Substitutions in a nanobody designed against PrtN

The target was the pyocin activator protein PrtN from Alphaproteobacteria: MGTQETSDTLWMLMARYRGAATIPLETVCQDHFGGMLVKVFLRKHADGEINLPVIRMTESQKAPRYVHVSDLARYIDKRHREAEKEAR

The starting nanobody, numbered sequentially rather than by an antibody scheme, was: QVQLQESGGGLVQAGGSLRLSCAKSGRTYSTVGMGWFRQAPGKEREFVAAINWIRGSTNYADSVKGRFTILRDKGMNTAYLQMNSLEPEDTAVYYCAAIARPPGSSRLHVFWGQGTQVTVSS

Predicted structure:
């Protein structure tokens, strides 16, 4: 049930992002968060409002930030389930 | 460990057909879906087709709809891509991909095959 839905979402994300395992955070913000500025996203993330893991490939503060495609698929499906419950 | 063994590539004349196979090993991982991407020289990798392992539902890139068919054999843990009416622009390395779940986990993992060359001559 949840596994099947997440798999379909994951295939569609992989298709959109050409099979990449990670997606640049700026791209995620643009494509899935209505063009939210990265710094706004990061503030909301730090405040616990956005529960989507963010990856830095190195420990540098300047390191680019990414989102793993599997985590994004899970996040989208979770938000979808929450919306379904509220529409009842 | 999961390994994907691909076969079925080769050289074919335009208008011809080929069938790719991708067999998944690693019984401890449950297959959730299988599919193909392809990459032509000088181009970005692109989605081709995928099949949901439980429901059997399929998805295709627009460029291959009506010409390619993805099939699964659950007993052999193998996916097939039947490619008909091949065109020179179908020339690419085709990569099998599998989504699978390790035992005791809800996390989905993606595995890639080594790729197989398909060349369509005019």
């Amino acid at each position: 049930m949840g596994t099947q839905e997440t798999s379909d979402t994951l295939w569609m994300l992989m298709a959109r992002y050409r099979g990449a395992a990670t997606i640049p955070l700026e791209t995620v913000c643009q494509d899935h968060f209505g063009g939210m500025l990265v710094k706004v996203f990061l503030r909301k993330h730090a405040d616990g409002e956005i529960n989507l893991p963010v990856i830095r490939m190195t420990e540098s503060q300047k390191a680019p930030r990414y989102v793993h495609v599997s985590d994004l698929a899970r996040y989208i499906d979770k938000r979808h389930r929450e919306a379904e419950k509220e529409a009842r | 460990q999961v390994q994907l063994q691909e076969s079925g590539g080769g050289l074919v004349q335009a208008g011809g057909s080929l069938r790719l196979s991708c067999a998944k090993s690693g019984r401890t991982y449950s297959t959730v879906g299988m599919g193909w991407f392809r990459q032509a020289p000088g181009k970005e990798r692109e989605f081709v087709a995928a099949i949901n392992w439980i429901r059997g539902s399929t998805n295709y890139a627009d460029s291959v709809k009506g010409r390619f068919t993805i099939l699964r054999d659950k007993g052999m843990n193998t996916a097939y891509l039947q490619m008909n009416s091949l065109e020179p622009e179908d020339t690419a390395v085709y990569y099998c991909a599998a989504i699978a779940r390790p035992p005791g986990s809800s996390r989905l993992h993606v595995f890639w095959g080594q790729g197989t060359q398909v060349t369509v001559s005019s």

All structures and binding effects here came from computation, and none was measured.

As a result of G33->M/M34->I in the binder's CDR1, predicted affinity was lost. G33 had only grazed the target's W11, and M33 packed against it, while position 34 remained marginal. Binder F47 and I99 gained packing, but N59 lost its contact with the target's M12. The added packing did not explain the decline, and the starting design remained the baseline.

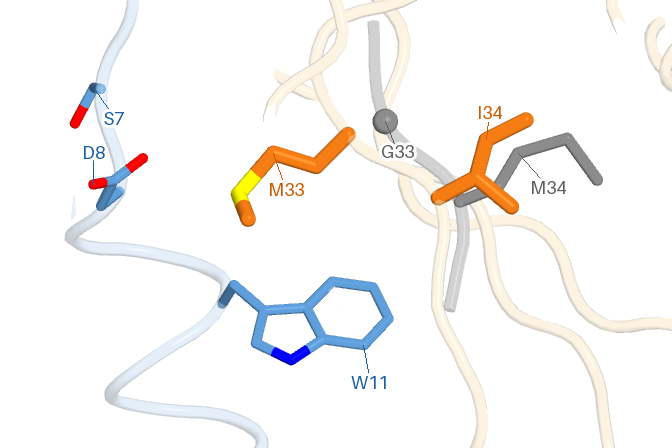
G33->M/M34->I is shown with target S7, D8 and W11, with old side chains in gray, new ones in orange and target residues in blue. These views use one predicted model apiece and draw its polar contacts as dashes; some don't hold up in repeat predictions, and the text doesn't count them.

Summed up in a word, the prediction for R101->W/L108->I in CDR3 was "worse". W101 packed on the target's T3, which arginine had only brushed. L108, however, had lain against target T6, S7 and L10 and made a backbone hydrogen bond to S70, whereas I108 kept only T6. Isoleucine branches closer to the backbone and may have fitted this helical surface less well, though neither substitution was tested alone. Both were dropped.

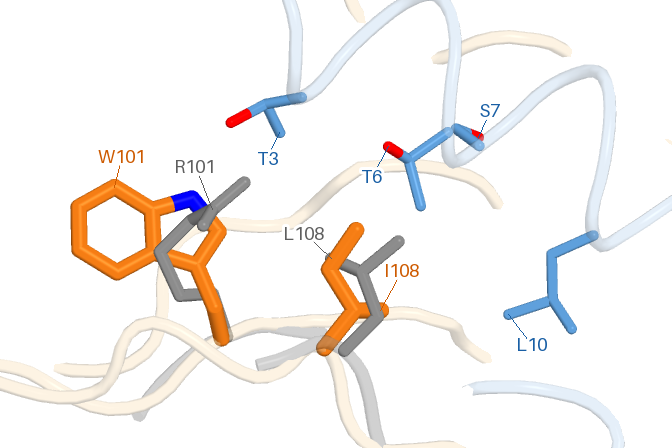
R101->W/L108->I is shown with target T3, T6, S7 and L10.

G35->Q/L108->Y greatly weakened predicted affinity. The candidate could not be placed on the target with confidence, so there were no new contacts to read. Binder G35, in CDR1, had sat at the edge of the target's W11, and L108 against T6, S7 and L10. Either larger side chain could have crowded the interface. The baseline stood.

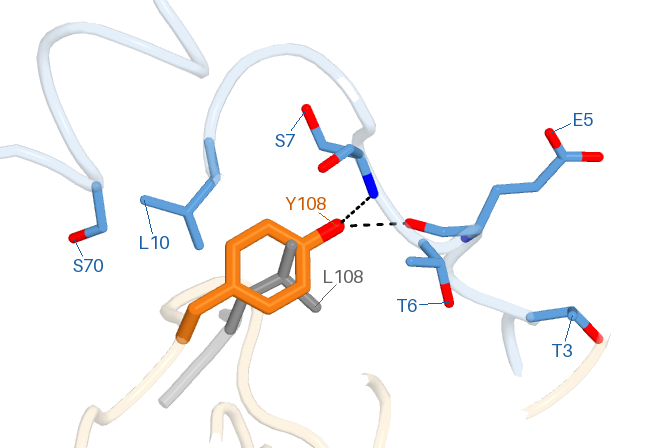
L108->Y is shown with target T3, E5, T6, S7, L10 and S70.

Compared with the baseline, I54->Q/S106->D produced tighter predicted binding. In CDR2, I54 had made no consistent contact, while Q54 packed on the target's Q4. In CDR3, D106 lay just within reach of target T3 and R74, the latter of which serine had also skimmed. A polar partner for Q4 and a negative charge near R74 were both plausible benefits. The pair was carried into the new baseline.

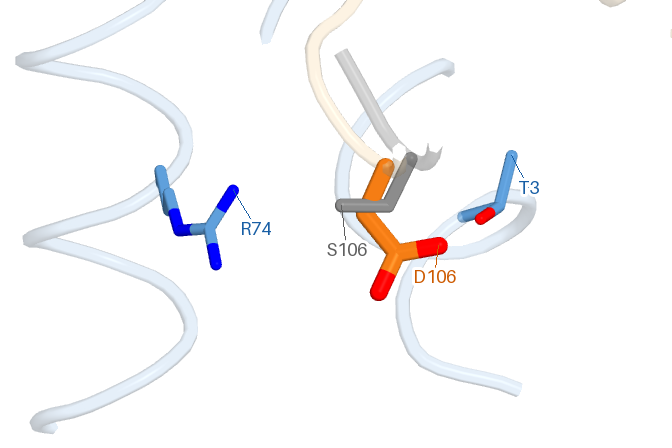
S106->D is shown with target T3 and R74.

With V32->L/L108->Q, predicted affinity was gained. In CDR1, position 32 traded packing on the target's T3 for a backbone hydrogen bond to S7. Q108 kept the backbone bond to target S70 and replaced some of leucine's packing with a hydrogen bond to the backbone of T6. Binder I99 also reached target S7 and M14, and V110 reached L10, suggesting that CDR3 had settled differently along the helix. This candidate became the baseline.

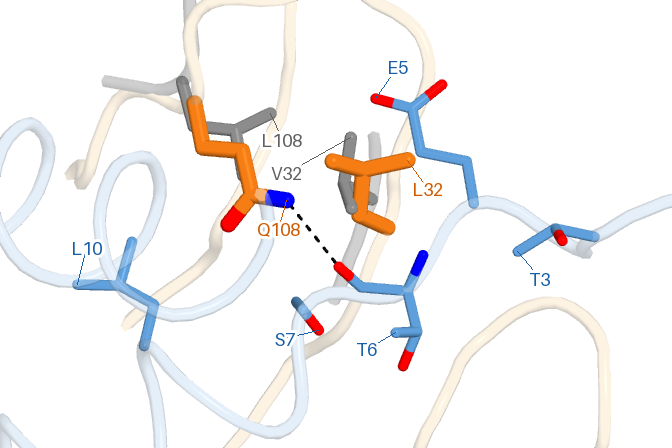
V32->L/L108->Q is shown with target T3, E5, T6, S7 and L10.

For N59->W in CDR2, the one-word prediction was "better". Asparagine had packed only on the target's M12, whereas tryptophan covered D8, W11 and M12. Its broad ring probably buried more of the helix, enough to outweigh the packing lost by binder F37 on target W11 and by V110 on L10. Because the substitution came alone, the gain could be assigned to it, and W59 joined the baseline.

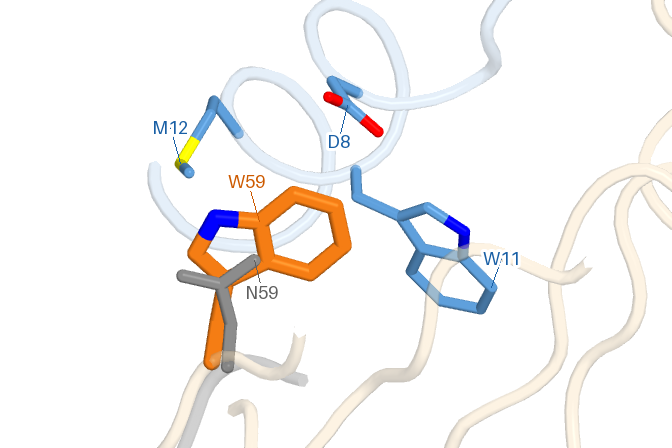
N59->W is shown with target D8, W11 and M12.

W59->D weakened predicted affinity. Aspartate made no lasting contact where tryptophan had covered target D8, W11 and M12, and the return of the binder's F37 and V110 contacts did not compensate. A short, negative side chain was probably a poor match for a largely nonpolar patch bordered by the acidic D8. The baseline kept W59.

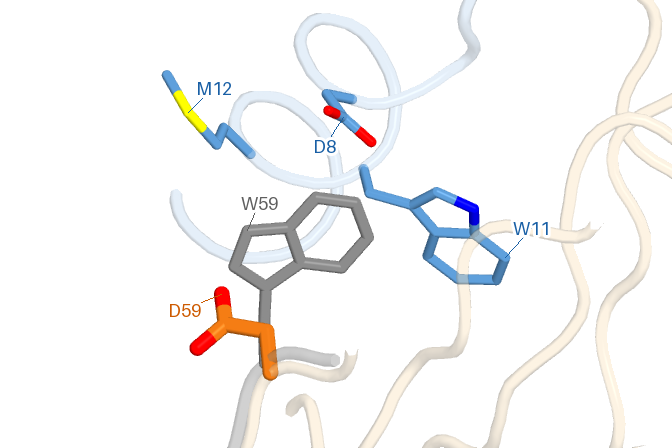
W59->D is shown with target D8, W11 and M12.

Against the baseline, M34->Y/A50->E produced far looser predicted binding, and no reliable pose emerged. Binder A50, in CDR2, had packed directly on the target's W11, so glutamate may have forced both bulk and charge against that ring. M34 had hardly met the target, but this position usually points into the nanobody core, where tyrosine could have disturbed the fold. Neither substitution was kept.

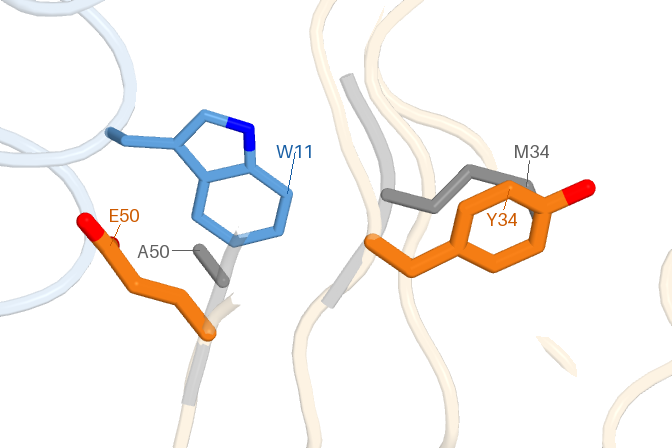
M34->Y/A50->E is shown with target W11.

As a result of Q108->L, predicted affinity was essentially neither gained nor lost. Leucine gave up the hydrogen bonds to target T6 and S70 and packed on T6, S7 and L10. Elsewhere, binder L32, Q54 and R101 gained packing, while L32 and N52 lost hydrogen bonds and I99 lost contact with target M14. Polar and nonpolar arrangements apparently served about equally well, which hinted that L32 had driven the earlier gain from V32->L/L108->Q. The baseline retained Q108.

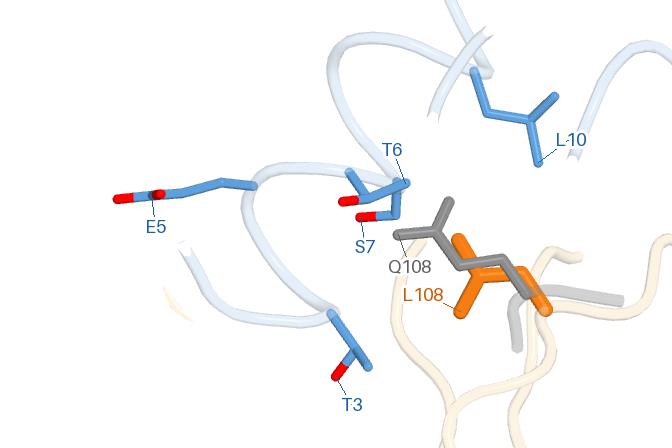
Q108->L is shown with target T3, E5, T6, S7 and L10.

The prediction for G35->S/S57->R/A97->E/D106->E was worse, and by a wide margin. The candidate had no dependable pose. Binder S57 had been clear of the target, and D106 had formed a salt bridge with target R74 while lying near the like-charged E5. G35 and A97 had both bordered the target's W11, making added bulk or charge there a likely cause, though no single substitution could be blamed. The baseline was unchanged.

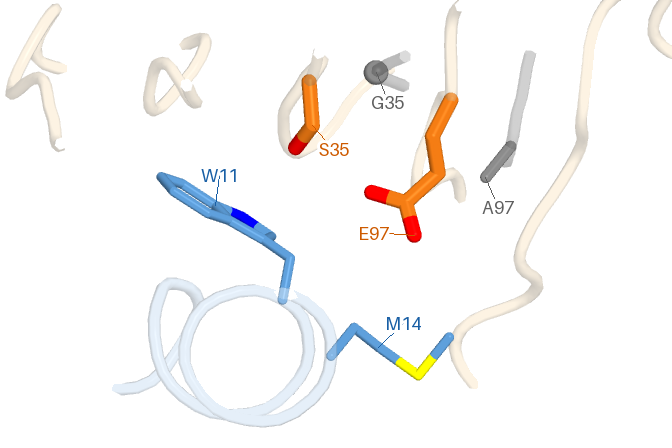
G35->S/A97->E is shown with target W11 and M14.

L32->R/R107->K weakened predicted affinity. R32 formed a salt bridge with the target's E5 in place of leucine's backbone hydrogen bond to S7. In CDR3, K107 scarcely approached target R74, easing a like-charge encounter, and binder R55 gained a salt bridge with target D8. However, binder N52 lost its bond to target T6, and I99 its packing on M14. Exposed salt bridges compete with water and may have been worth less than the fit they displaced. The candidate was set aside.

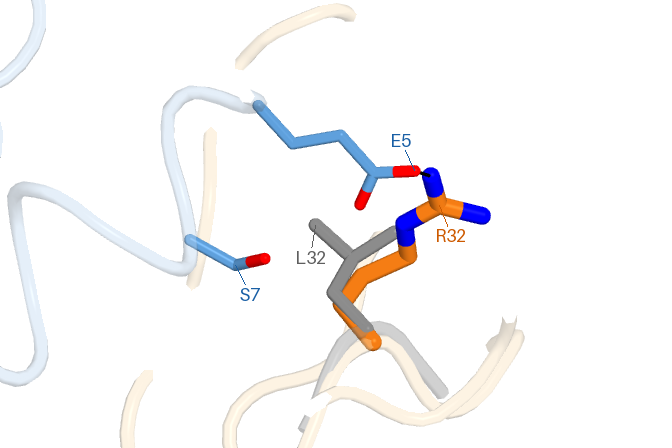
L32->R is shown with target E5 and S7.

Relative to the baseline, G35->V/Q108->L produced much looser predicted binding, with no trustworthy placement on the target. Since Q108->L alone had been neutral on this same baseline, the result pointed to V35. Glycine's faint contact with the target's W11 had probably concealed its real contribution, which was to leave room for the ring. The baseline kept its glycine.

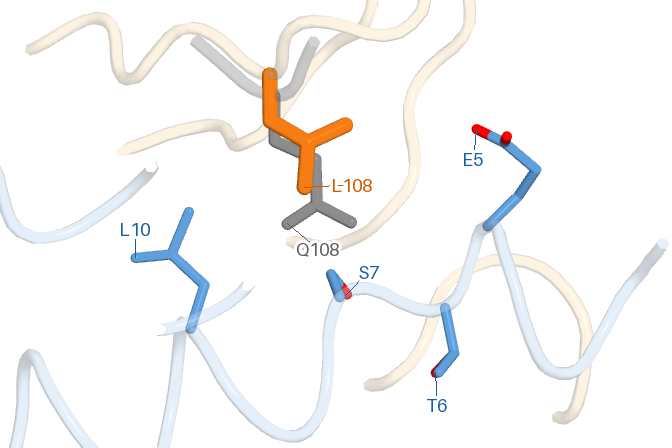
Q108->L is shown with target E5, T6, S7 and L10, with the candidate laid onto the baseline's pose.

Following S30->I/R55->N/I99->T/Q108->L, predicted affinity was gained. Binder positions 30 and 55 had no stable target contact before or after, and L108 again exchanged hydrogen bonds for packing on target T6, S7 and L10. In CDR3, I99 had packed on target S7, L10, W11 and M14. T99 kept the packing on L10 and W11 and hydrogen-bonded to S7 and W11. Binder L32 shifted toward target T3 and Q4, while W59 lost contact with W11.

Threonine offers a methyl group for packing and a hydroxyl for bonding, which seemed well suited to this mixed surface. It was a plausible source of the gain, but it was not isolated. All four substitutions entered the baseline.

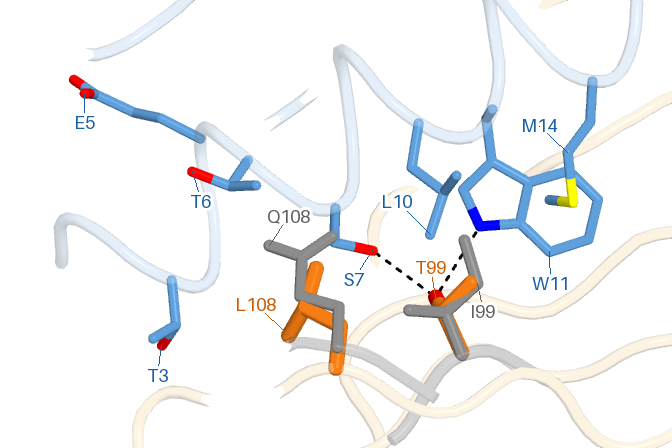
I99->T/Q108->L is shown with target T3, E5, T6, S7, L10, W11 and M14.

In brief, the prediction for G35->L/A97->W was "much worse". Large side chains replaced two small binder residues beside the target's W11, and no confident pose remained. Although both were hydrophobic, they probably occupied space that the target's ring needed. The baseline was retained.

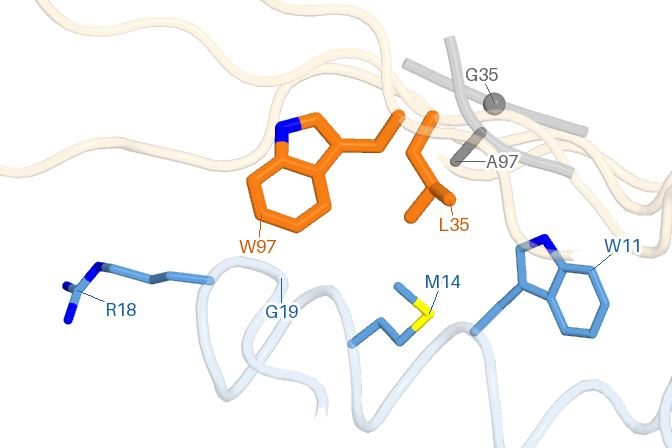
G35->L/A97->W is shown with target W11, M14, R18 and G19.

T99->L/V110->P in CDR3 sharply weakened predicted affinity. L99 packed on target L10, W11 and M14 but could not make threonine's hydrogen bonds to S7 and W11. P110 still packed on target M14, as valine had, but proline restricts the backbone and might have strained the loop. New contacts elsewhere, including a salt bridge from binder R107 to target D71, did not offset the loss. The two effects could not be separated, and the pair was dropped.

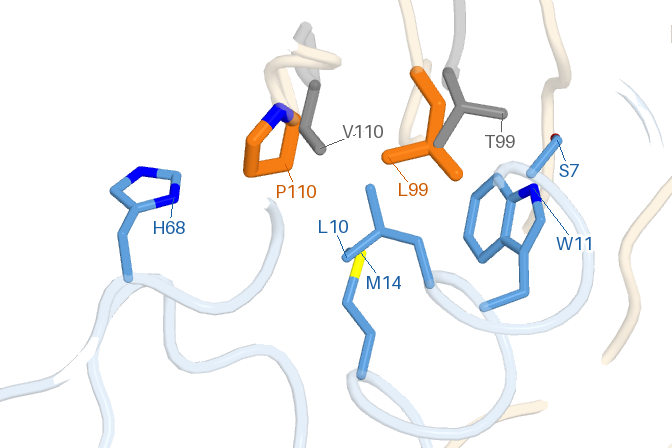
T99->L/V110->P is shown with target S7, L10, W11, M14 and H68.

Compared with the baseline, L32->V produced looser predicted binding. Valine still packed on target Q4 and S7, but lost leucine's contact with T3 and its backbone hydrogen bond to Q4. Binder N52 and Q54 picked up hydrogen bonds to Q4 without making up the difference. Leucine's extra reach probably seated CDR1 better against the start of the helix, and L32 stayed.

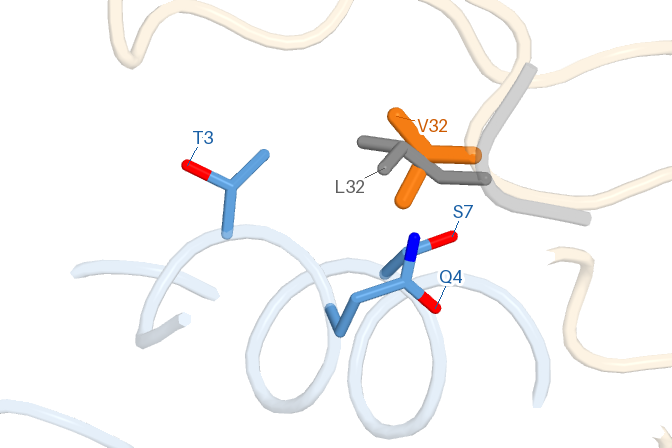
L32->V is shown with target T3, Q4 and S7.

The best design overall carried S30->I/V32->L/I54->Q/R55->N/N59->W/I99->T/S106->D, with position 108 back at leucine. It was predicted to bind far better than the start, through a confidently modelled interface.

Its sequence was: QVQLQESGGGLVQAGGSLRLSCAKSGRTYITLGMGWFRQAPGKEREFVAAINWQNGSTWYADSVKGRFTILRDKGMNTAYLQMNSLEPEDTAVYYCAATARPPGSDRLHVFWGQGTQVTVSS

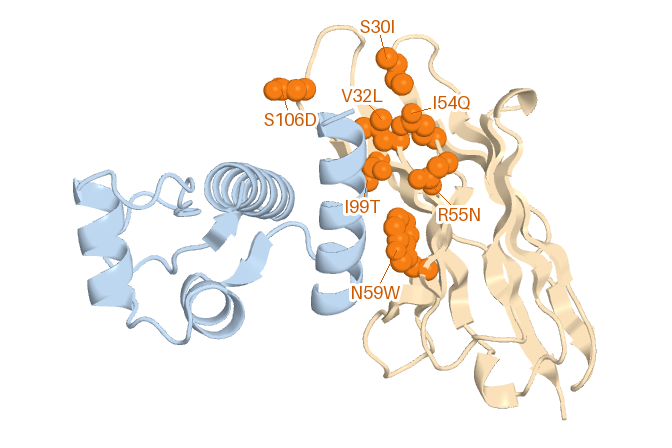
The final complex is shown with the target in pale blue, the binder in pale orange and the side chains that differ from the start as orange spheres.

The predictions favored a binder that lay along the target's N-terminal helix and made room for its W11. Binder F37, F47, A50, A97 and T99 surrounded that ring, with G35 at its edge. Every candidate that enlarged position 35, 50 or 97 lost its pose, although always with other substitutions present, and the evidence was clearest for G35. Framework residues held the helix's far end and the following loop, with binder E44 and R45 engaging target R18, and W112 resting on G19.

Around this center, the predictions favored tryptophan at binder position 59, over target D8 and M12, and leucine at 32, against T3, Q4 and S7. With less direct evidence, they favored a small hydrogen-bonding threonine at 99, glutamine at 54 beside target Q4, aspartate at 106 and valine at 110 against target M14. Position 108 accepted either leucine or glutamine. They argued against bulk or charge in the space around the target's W11, aspartate at binder position 59, and trading a close fit for exposed salt bridges.